# Side-chain replacements in a minibinder for a copper-binding protein

The target is a four-helix bundle copper-binding protein.

Target sequence: MHTQEMIAAHPHVQGNVNEALLRCIDLCHDCAQACTACADACLGEKGVSELIQCIRLNLDCADLCNASAGIGSRRTGSNQEVMKRVLEACAEACRVCAEECGKHATRHNHCRICADACRACEDACTRAIGTIKVAMH

Starting minibinder sequence: DPDIYNVELDGKKYVAILYGKIYYYRYYYLYDKNDEIKYRVMRYLDTGSIRVYGPDGELKYKLDLNEKDIDKITFEEKMKQAKKVN

Predicted complex (target, then binder):
């Protein structure tokens, strides 16, 4: 990933690097990939009928993680309120996805991997949200 | 940091073995005396927080610390202090 290098080099950042947001962007990319791959892996399982909710939540979480990573990577202009709201939705999607994937983690290693990624991403989104100062400064 | 710890959770002894890490997150399997995985632990190195998940993925125990206490106790002590989730 090149997130830190690209943000540090951005002409509008001028040395003001938000580390929590950088980690959040990286973890959103990781989680989007994990959820996408896990959903497809679930489709390949013989017990796929028991994995339909897991597949659905993986796809929803991947969509929100991809959107969060894209919006969070932008430093030209400002869209702080939208960024905060998308990260809040992403954190919730990660929480719910991790809970569902966790139910299958013992039986399917790809679900364990995805649950781990979603738990880290949920935490990173929550920390990044705490650094966004929409109403204060 | 060690990959393996002898820990106590809810009065029972386990071996915690690291299986994954990214940034300040560390993930351990907790093996019981029969060498079966009973829990998965997510450890937060920066805050000292602990989350312990059962085989069904449900959060079973947690610990959150004040910033002043993070560096004062070991991982083993943090695991002893983890509280059962309702």

All structures and binding effects here are computed, not measured, and may be mistaken.

## Step 1

Q: Binder loop residue Y24 rests against target R23 and R127, while Y29, on strand 3, hydrogen-bonds to target R112. What do the replacements Y24E and Y29W do?

A: They are predicted to weaken binding greatly, so the starting design remains the parent sequence, the best so far and the basis for the next step. No reliable complex emerges, which leaves the cause open.

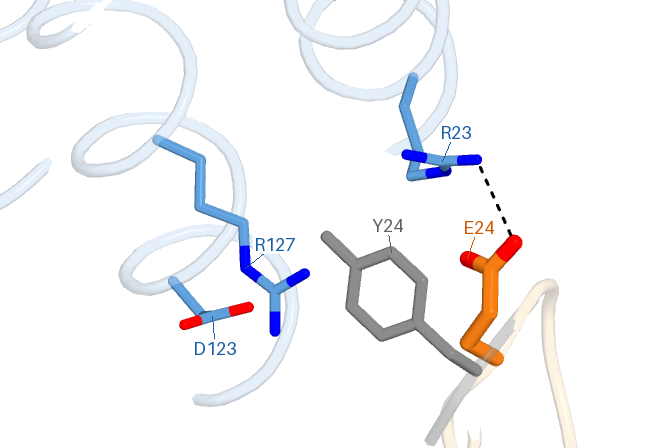
Y24E beside target R23, D123 and R127, with the old side chain gray, the new one orange and target residues blue. Throughout, dashed lines are the polar contacts of just the one model drawn; a bond that most other predictions lack is treated as absent in the text.

## Step 2

Q: On binder strand 2, Y19 contacts target R112 and hydrogen-bonds to D116. On strand 4, R40 touches that same arginine and hydrogen-bonds to target T106. How do Y19M and R40E fare?

A: Predicted binding weakens sharply, and the parent sequence stays. The binder's placement is uncertain, but glutamate may be unwelcome near the target's acidic D116.

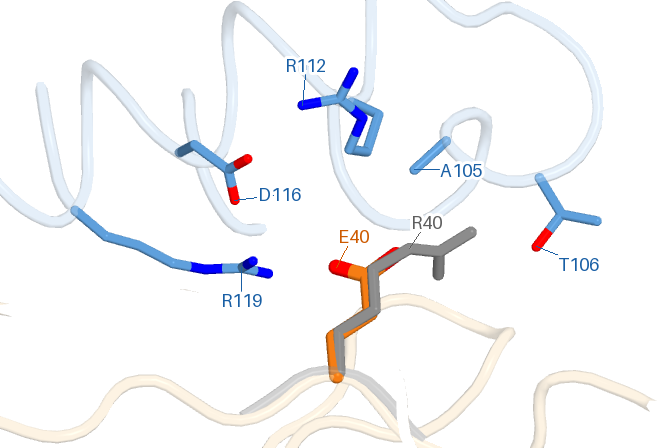
R40E, overlaid on the parent's pose, near target T106, R112 and D116.

## Step 3

Q: Binder Y44, on strand 4, lies against target D123, and loop residue D46 forms a salt bridge with target R127. What follows from Y44N and D46E?

A: This pair is predicted to strengthen binding greatly, and both replacements enter the parent sequence. N44 hydrogen-bonds to target D123, and E46 forms a salt bridge with target R23. Binder T47 now meets target R127, and binder I22 shifts from target L27 to D116 and A117. Binder R40 and P55 lose contact with target R112 and T106, respectively. A compact amide and a longer acid may suit this charged patch, though their contributions cannot be separated.

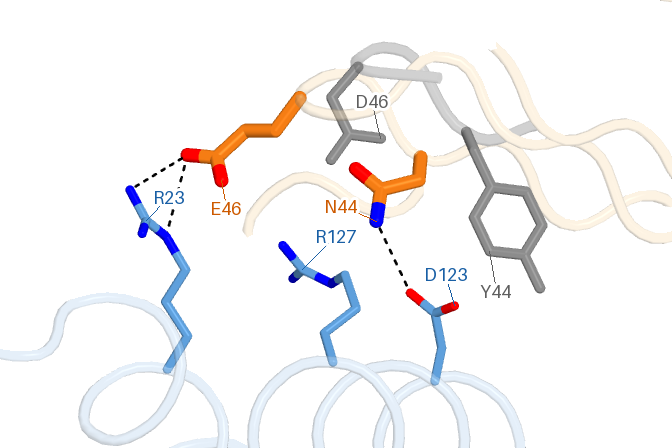
Y44N and D46E with target R23, D123 and R127.

## Step 4

Q: Binder Y24 now leans on target R23, and R40 still hydrogen-bonds to target T106. What happens with Y24N and R40L?

A: Binding is predicted to weaken greatly, so neither is kept. N24 hydrogen-bonds to target R23, but binder E46 no longer packs against that arginine. L40 only grazes target D116 and R119. The smaller side chains probably cover too little surface for the new bond to compensate.

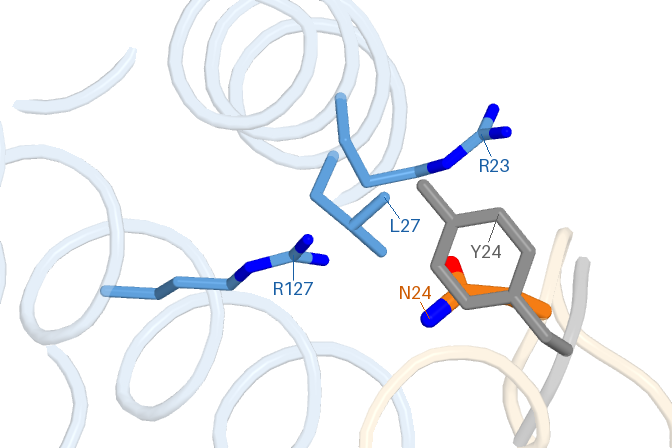
Y24N with target R23, L27 and R127.

## Step 5

Q: Binder loop residue Y23 covers target D26 and L27. On strand 3, binder Y27 touches target D116 and hydrogen-bonds to its backbone. What is the effect of Y23W and Y27H?

A: The prediction is much weaker binding, and the parent sequence stands. W23 keeps its neighbors and adds target M1, while H27 touches target D116 without the hydrogen bond. Histidine may be too small or polar here, or tryptophan too bulky for the loop.

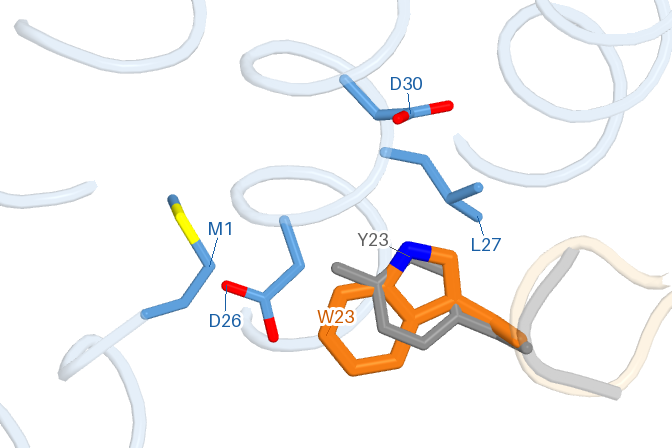
Y23W among target M1, D26, L27 and D30.

## Step 6

Q: Binder Y25, on strand 3, sits against target L27, A120 and D123, hydrogen-bonding to D123 and the A120 backbone. Binder Y53, on strand 5, contacts target R119. What about Y25F and Y53W?

A: Together they are predicted to weaken binding greatly and are dropped. F25 loses the hydrogen bonds and the contact with target L27. W53 still meets target R119, but the backbone of binder G57 no longer bonds to it. The missing hydroxyl at position 25 is a plausible cause, although the larger ring at 53 may contribute.

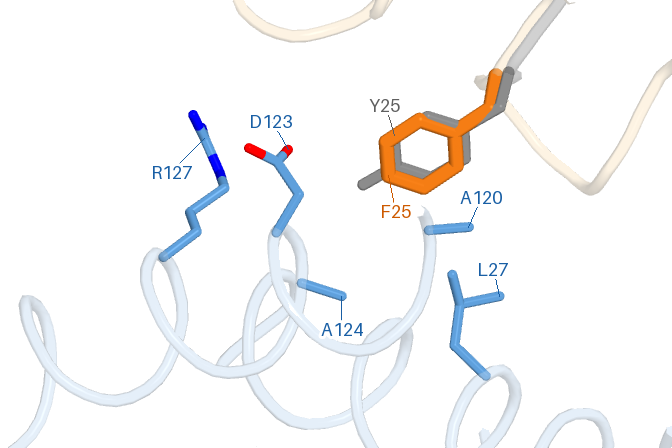
Y25F facing target L27, A120, D123 and A124.

## Step 7

Q: Binder E46 pairs with target R23, while R51, on strand 5, just brushes target D123. How do E46F and R51A compare with the parent sequence?

A: Modelled binding weakens steeply, and neither is carried forward. F46 lies against target R23 without a salt bridge, and A51 makes no lasting contact. This suggests that packing alone is a poor substitute for an opposite charge, though R51A may also carry a cost.

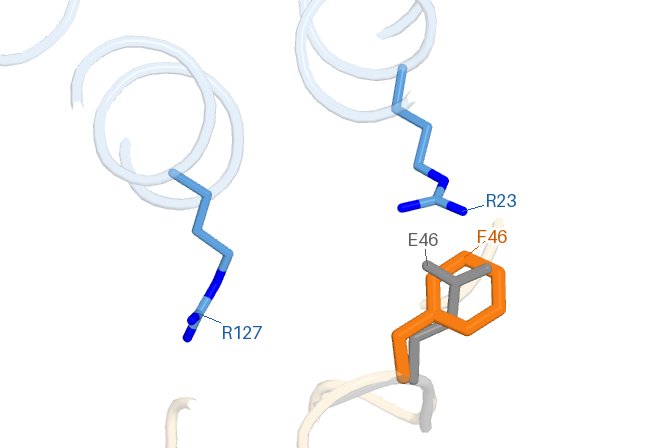
E46F near target R23 and R127.

## Step 8

Q: Binder M42, on strand 4, lies across target R119 and A120, and E46 has its salt bridge to target R23. What do M42Y and E46D bring?

A: A large weakening is predicted, leaving the parent sequence unchanged. There is no dependable pose to inspect. A rigid ring might crowd the target helix where methionine can bend, and aspartate has less reach than glutamate.

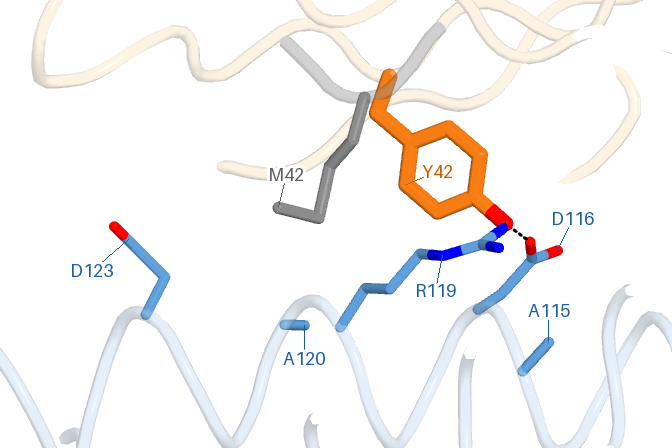
M42Y beside target D116, R119, A120 and D123.

## Step 9

Q: Binder Y19 contacts target R112 and D116, and Y25 spans target L27, A120 and D123. How does the design respond to Y19W and Y25N?

A: It is predicted to bind far more weakly and is set aside. The new contacts cannot be assigned with confidence. Asparagine is probably too short to do the work of Y25, and tryptophan may fit poorly at 19.

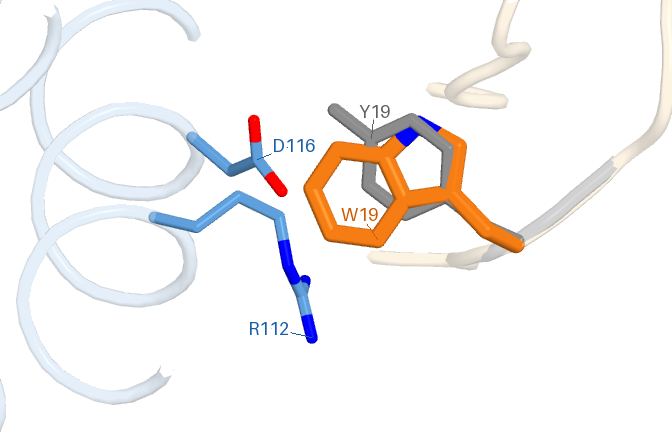
Y19W, overlaid on the parent's pose, with target R112 and D116.

## Step 10

Q: Binder Y25 hydrogen-bonds to target A120 and D123, and Y53 rests on target R119. What comes of introducing charges with Y25K and Y53D?

A: These replacements are predicted to weaken binding severely, and the parent sequence holds. No convincing complex forms. Each new charge is opposite to that of a nearby target residue, but this apparently cannot make up for the lost aromatic surfaces.

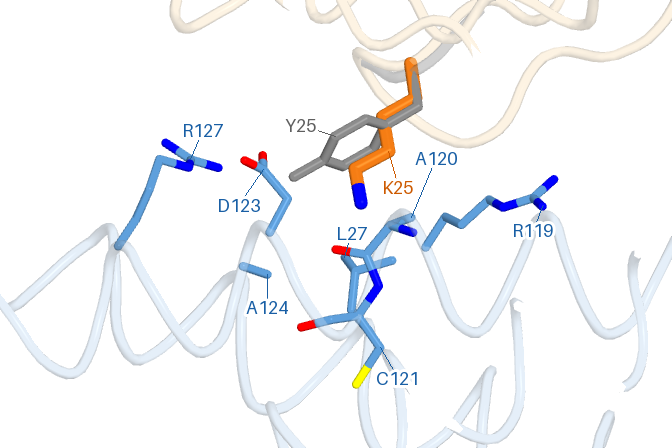
Y25K, overlaid on the parent's pose, among target L27, A120, D123 and A124.

## Step 11

Q: Binder I22, on strand 2, nestles against target D116 and A117, and R40 hydrogen-bonds to target T106. What results from I22S and R40Y?

A: Computed binding weakens greatly, so the pair is discarded. The binding geometry is unresolved. Serine removes most of isoleucine's nonpolar surface, a possible cause that this step cannot separate from R40Y.

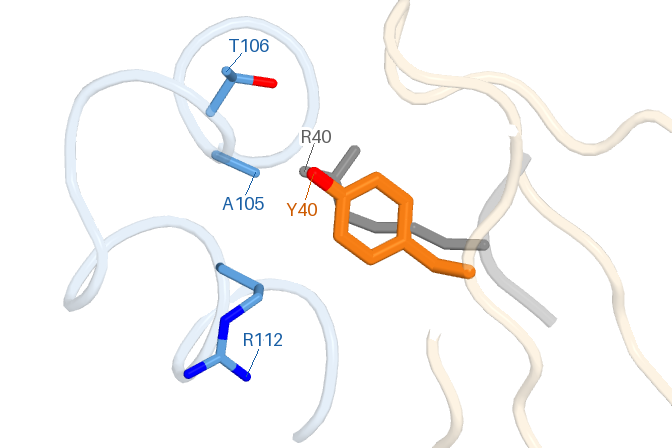
R40Y near target A105, T106 and R112.

## Step 12

Q: Binder Y27 hydrogen-bonds to the backbone of target D116, and R40 to target T106. What if R40Y is paired with Y27F?

A: Binding is predicted to strengthen, and both replacements join the parent sequence. F27 stays against target D116 without the hydrogen bond. Y40 gives up target T106 and packs against R112, as binder Y29 now does too. Aromatic rings plausibly suit arginine's flat charged group and long aliphatic stem. The result also casts suspicion on I22S in step 11, although R40Y is not tested alone.

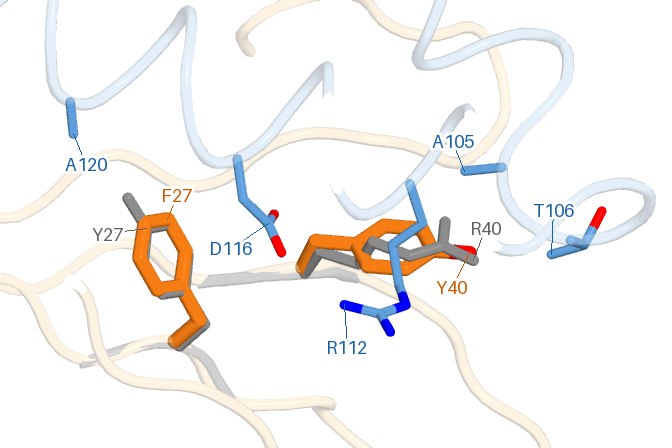
R40Y and Y27F with target T106, R112, D116 and A120.

## Step 13

Q: Binder Y25 touches target L27 and hydrogen-bonds to D123 and the backbones of A120 and A124. Binder Y40 lies on target R112. What do Y25N and Y40G change?

A: They are predicted to weaken binding greatly and are not retained. N25 scarcely reaches target A120, and G40 has no stable contact. Removing both rings probably leaves gaps at the interface, and glycine may also loosen the strand.

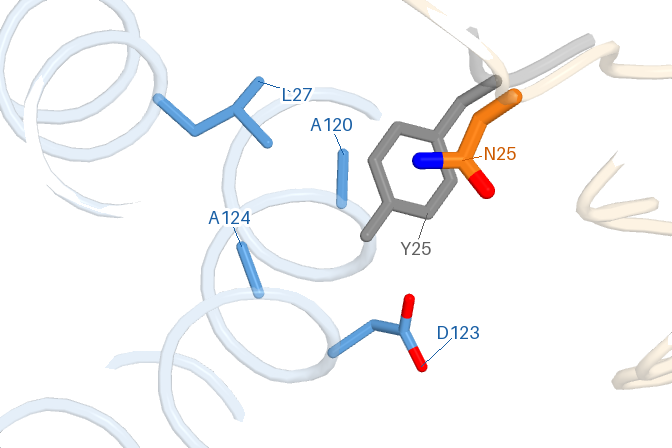
Y25N with target L27, A120, D123 and A124.

## Step 14

Q: Binder Y19 contacts target R112 and hydrogen-bonds to D116, while loop residue D56 skims target E99 and K103. Where do Y19L and D56L lead?

A: Much weaker binding is predicted, so the parent sequence stays. L19 keeps target R112 but loses D116. L56 remains peripheral, and binder E58 loses contact with target E99. Branched, nonpolar leucine may be a poor stand-in for a flat polar ring at 19, or may disturb the loop at 56.

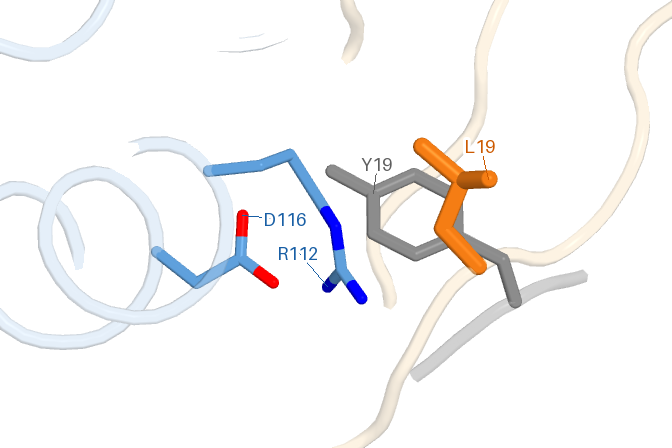
Y19L beside target R112 and D116.

## Step 15

Q: Binder Y19 lies against target R112 and D116, whereas loop residue I70 has no persistent contact with the target. How do Y19T and I70D turn out?

A: The pair is predicted to weaken binding and is left behind. T19 hardly meets either target residue, and binder Y40 loses its packing on target R112. A ring at 19 may help organize this patch, though an indirect effect of I70D is possible.

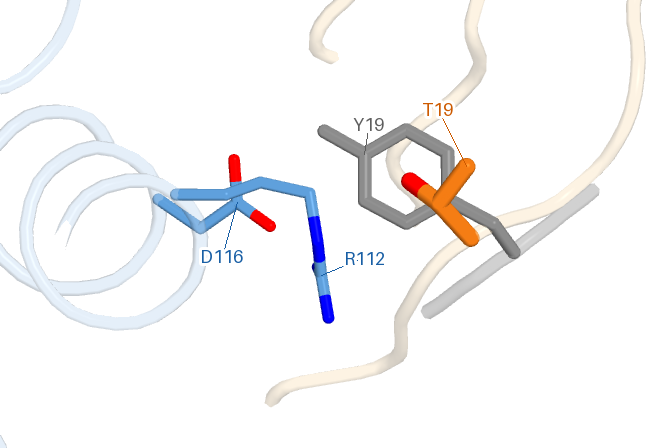
Y19T near target R112 and D116.

## Step 16

Q: Binder Y19 and Y29 both flank target R112, with Y19 also bonded to target D116. What is expected of Y19H and Y29Q?

A: Predicted binding is about the same, and the parent sequence is retained. H19 only brushes target R112, while Q29 packs against it. At target R127, binder T47 gains a hydrogen bond and binder E46 loses a salt bridge present in the parent. The Y19 hydrogen bond thus seems dispensable here. The contacts do not explain why this pair fares better than the others that alter position 19.

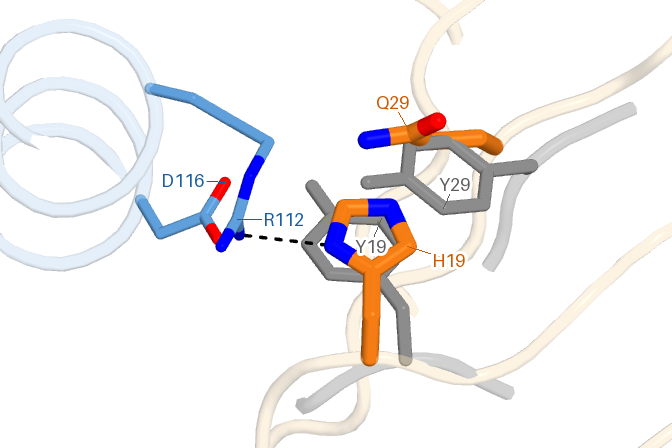
Y19H and Y29Q with target R112 and D116.

## Step 17

Q: Binder M42 covers target R119 and A120, and loop residue E58 touches the like-charged target E99. What happens with M42L and E58D?

A: Binding is expected to weaken greatly, and neither replacement is adopted. L42 keeps target R119 but loses A120, and D58 remains near target E99. Binder I22 slips from target D116 and A117 back to L27. Methionine's flexible, unbranched chain may seat the binder on this helix in a way that leucine cannot, although E58D could share the blame.

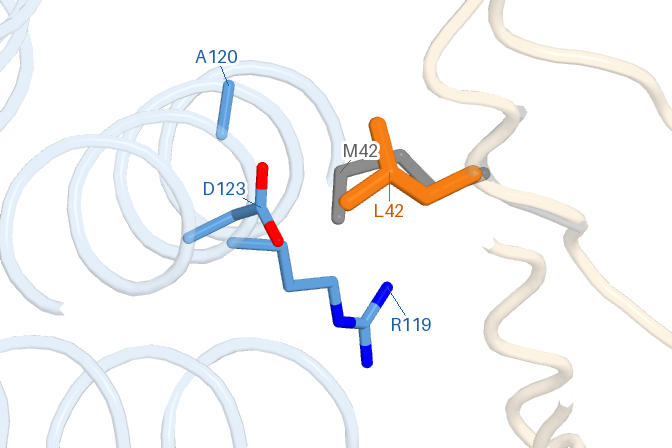
M42L facing target R119, A120 and D123.

## Step 18

Q: Binder F27 rests on target D116, and loop residue T47 on target R127. What is the outcome of F27K and T47R?

A: Predicted binding weakens drastically, so the parent sequence stands. No trustworthy arrangement is found. Lysine sacrifices an aromatic face, and arginine at 47 could repel target R127, so either might be responsible.

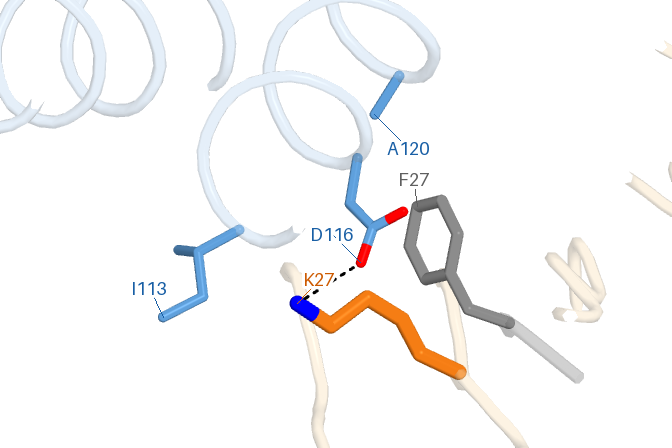
F27K near target I113, D116 and A120.

## Step 19

Q: Binder N44 hydrogen-bonds to target D123, and D56 lightly contacts target E99 and K103. What do N44H and D56G do?

A: They leave predicted binding essentially unchanged and are not carried forward. H44 just grazes target D123 and R127, G56 stays marginal, and binder E58 leaves target E99. Binder T47 and S49 gain hydrogen bonds to target R127, perhaps offsetting the loss of the N44 bond and of binder E46's salt bridge to that arginine.

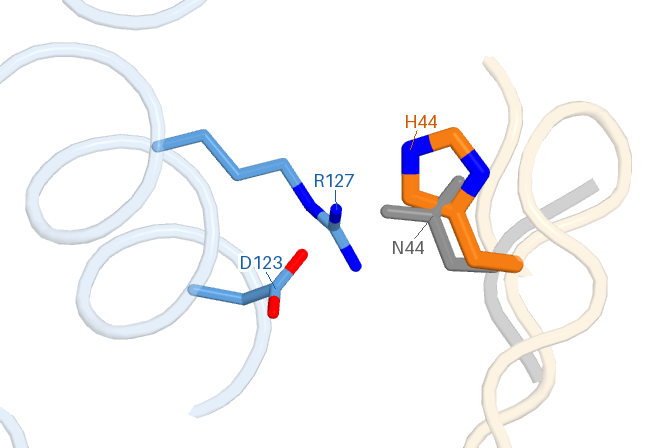
N44H beside target D123 and R127.

## The best design

The design from step 12 ranks highest. It carries Y27F, R40Y, Y44N and D46E, has a confidently modelled interface, and is predicted to bind far more strongly than the starting design.

Final sequence: DPDIYNVELDGKKYVAILYGKIYYYRFYYLYDKNDEIKYYVMRNLETGSIRVYGPDGELKYKLDLNEKDIDKITFEEKMKQAKKVN

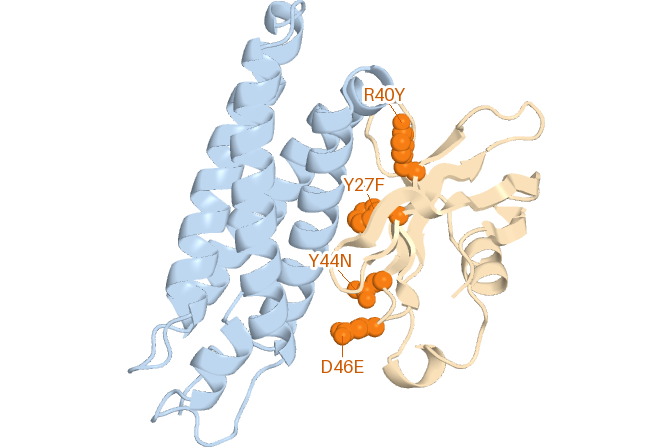
The whole final complex, with the target pale blue, the binder pale orange and the side chains that differ from the start shown as orange spheres.

## What this target wants from a binder

The predictions favor a sheet that lays aromatic and nonpolar side chains over the target's helices, even where those helices are charged. Because the replacements come in pairs, each single-position preference is an inference.

At the center, they favor tyrosine at binder position 25, which both packs and hydrogen-bonds around target L27, A120, D123 and A124. Flexible M42 suits target R119 and A120, nonpolar I22 and F27 suit the surface around target D116, and binder Y23 covers target D26 and L27.

The target's arginines are well served by tyrosines: binder Y19, Y29 and Y40 surround target R112, Y53 meets target R119, and Y24 meets target R23. Glutamate at binder position 46 reaches target R23 and R127, alongside a compact polar residue at 44. There is some latitude, since H19 with Q29, or H44 with G56, leaves predicted binding similar.

The predictions disfavor variants that trade the binder's rings at 24, 25, 27 or 53 for small or charged side chains, strip the hydroxyl from 25, shrink 22 or 40, put a branched or aromatic residue at 42, or shorten or remove the acid at 46.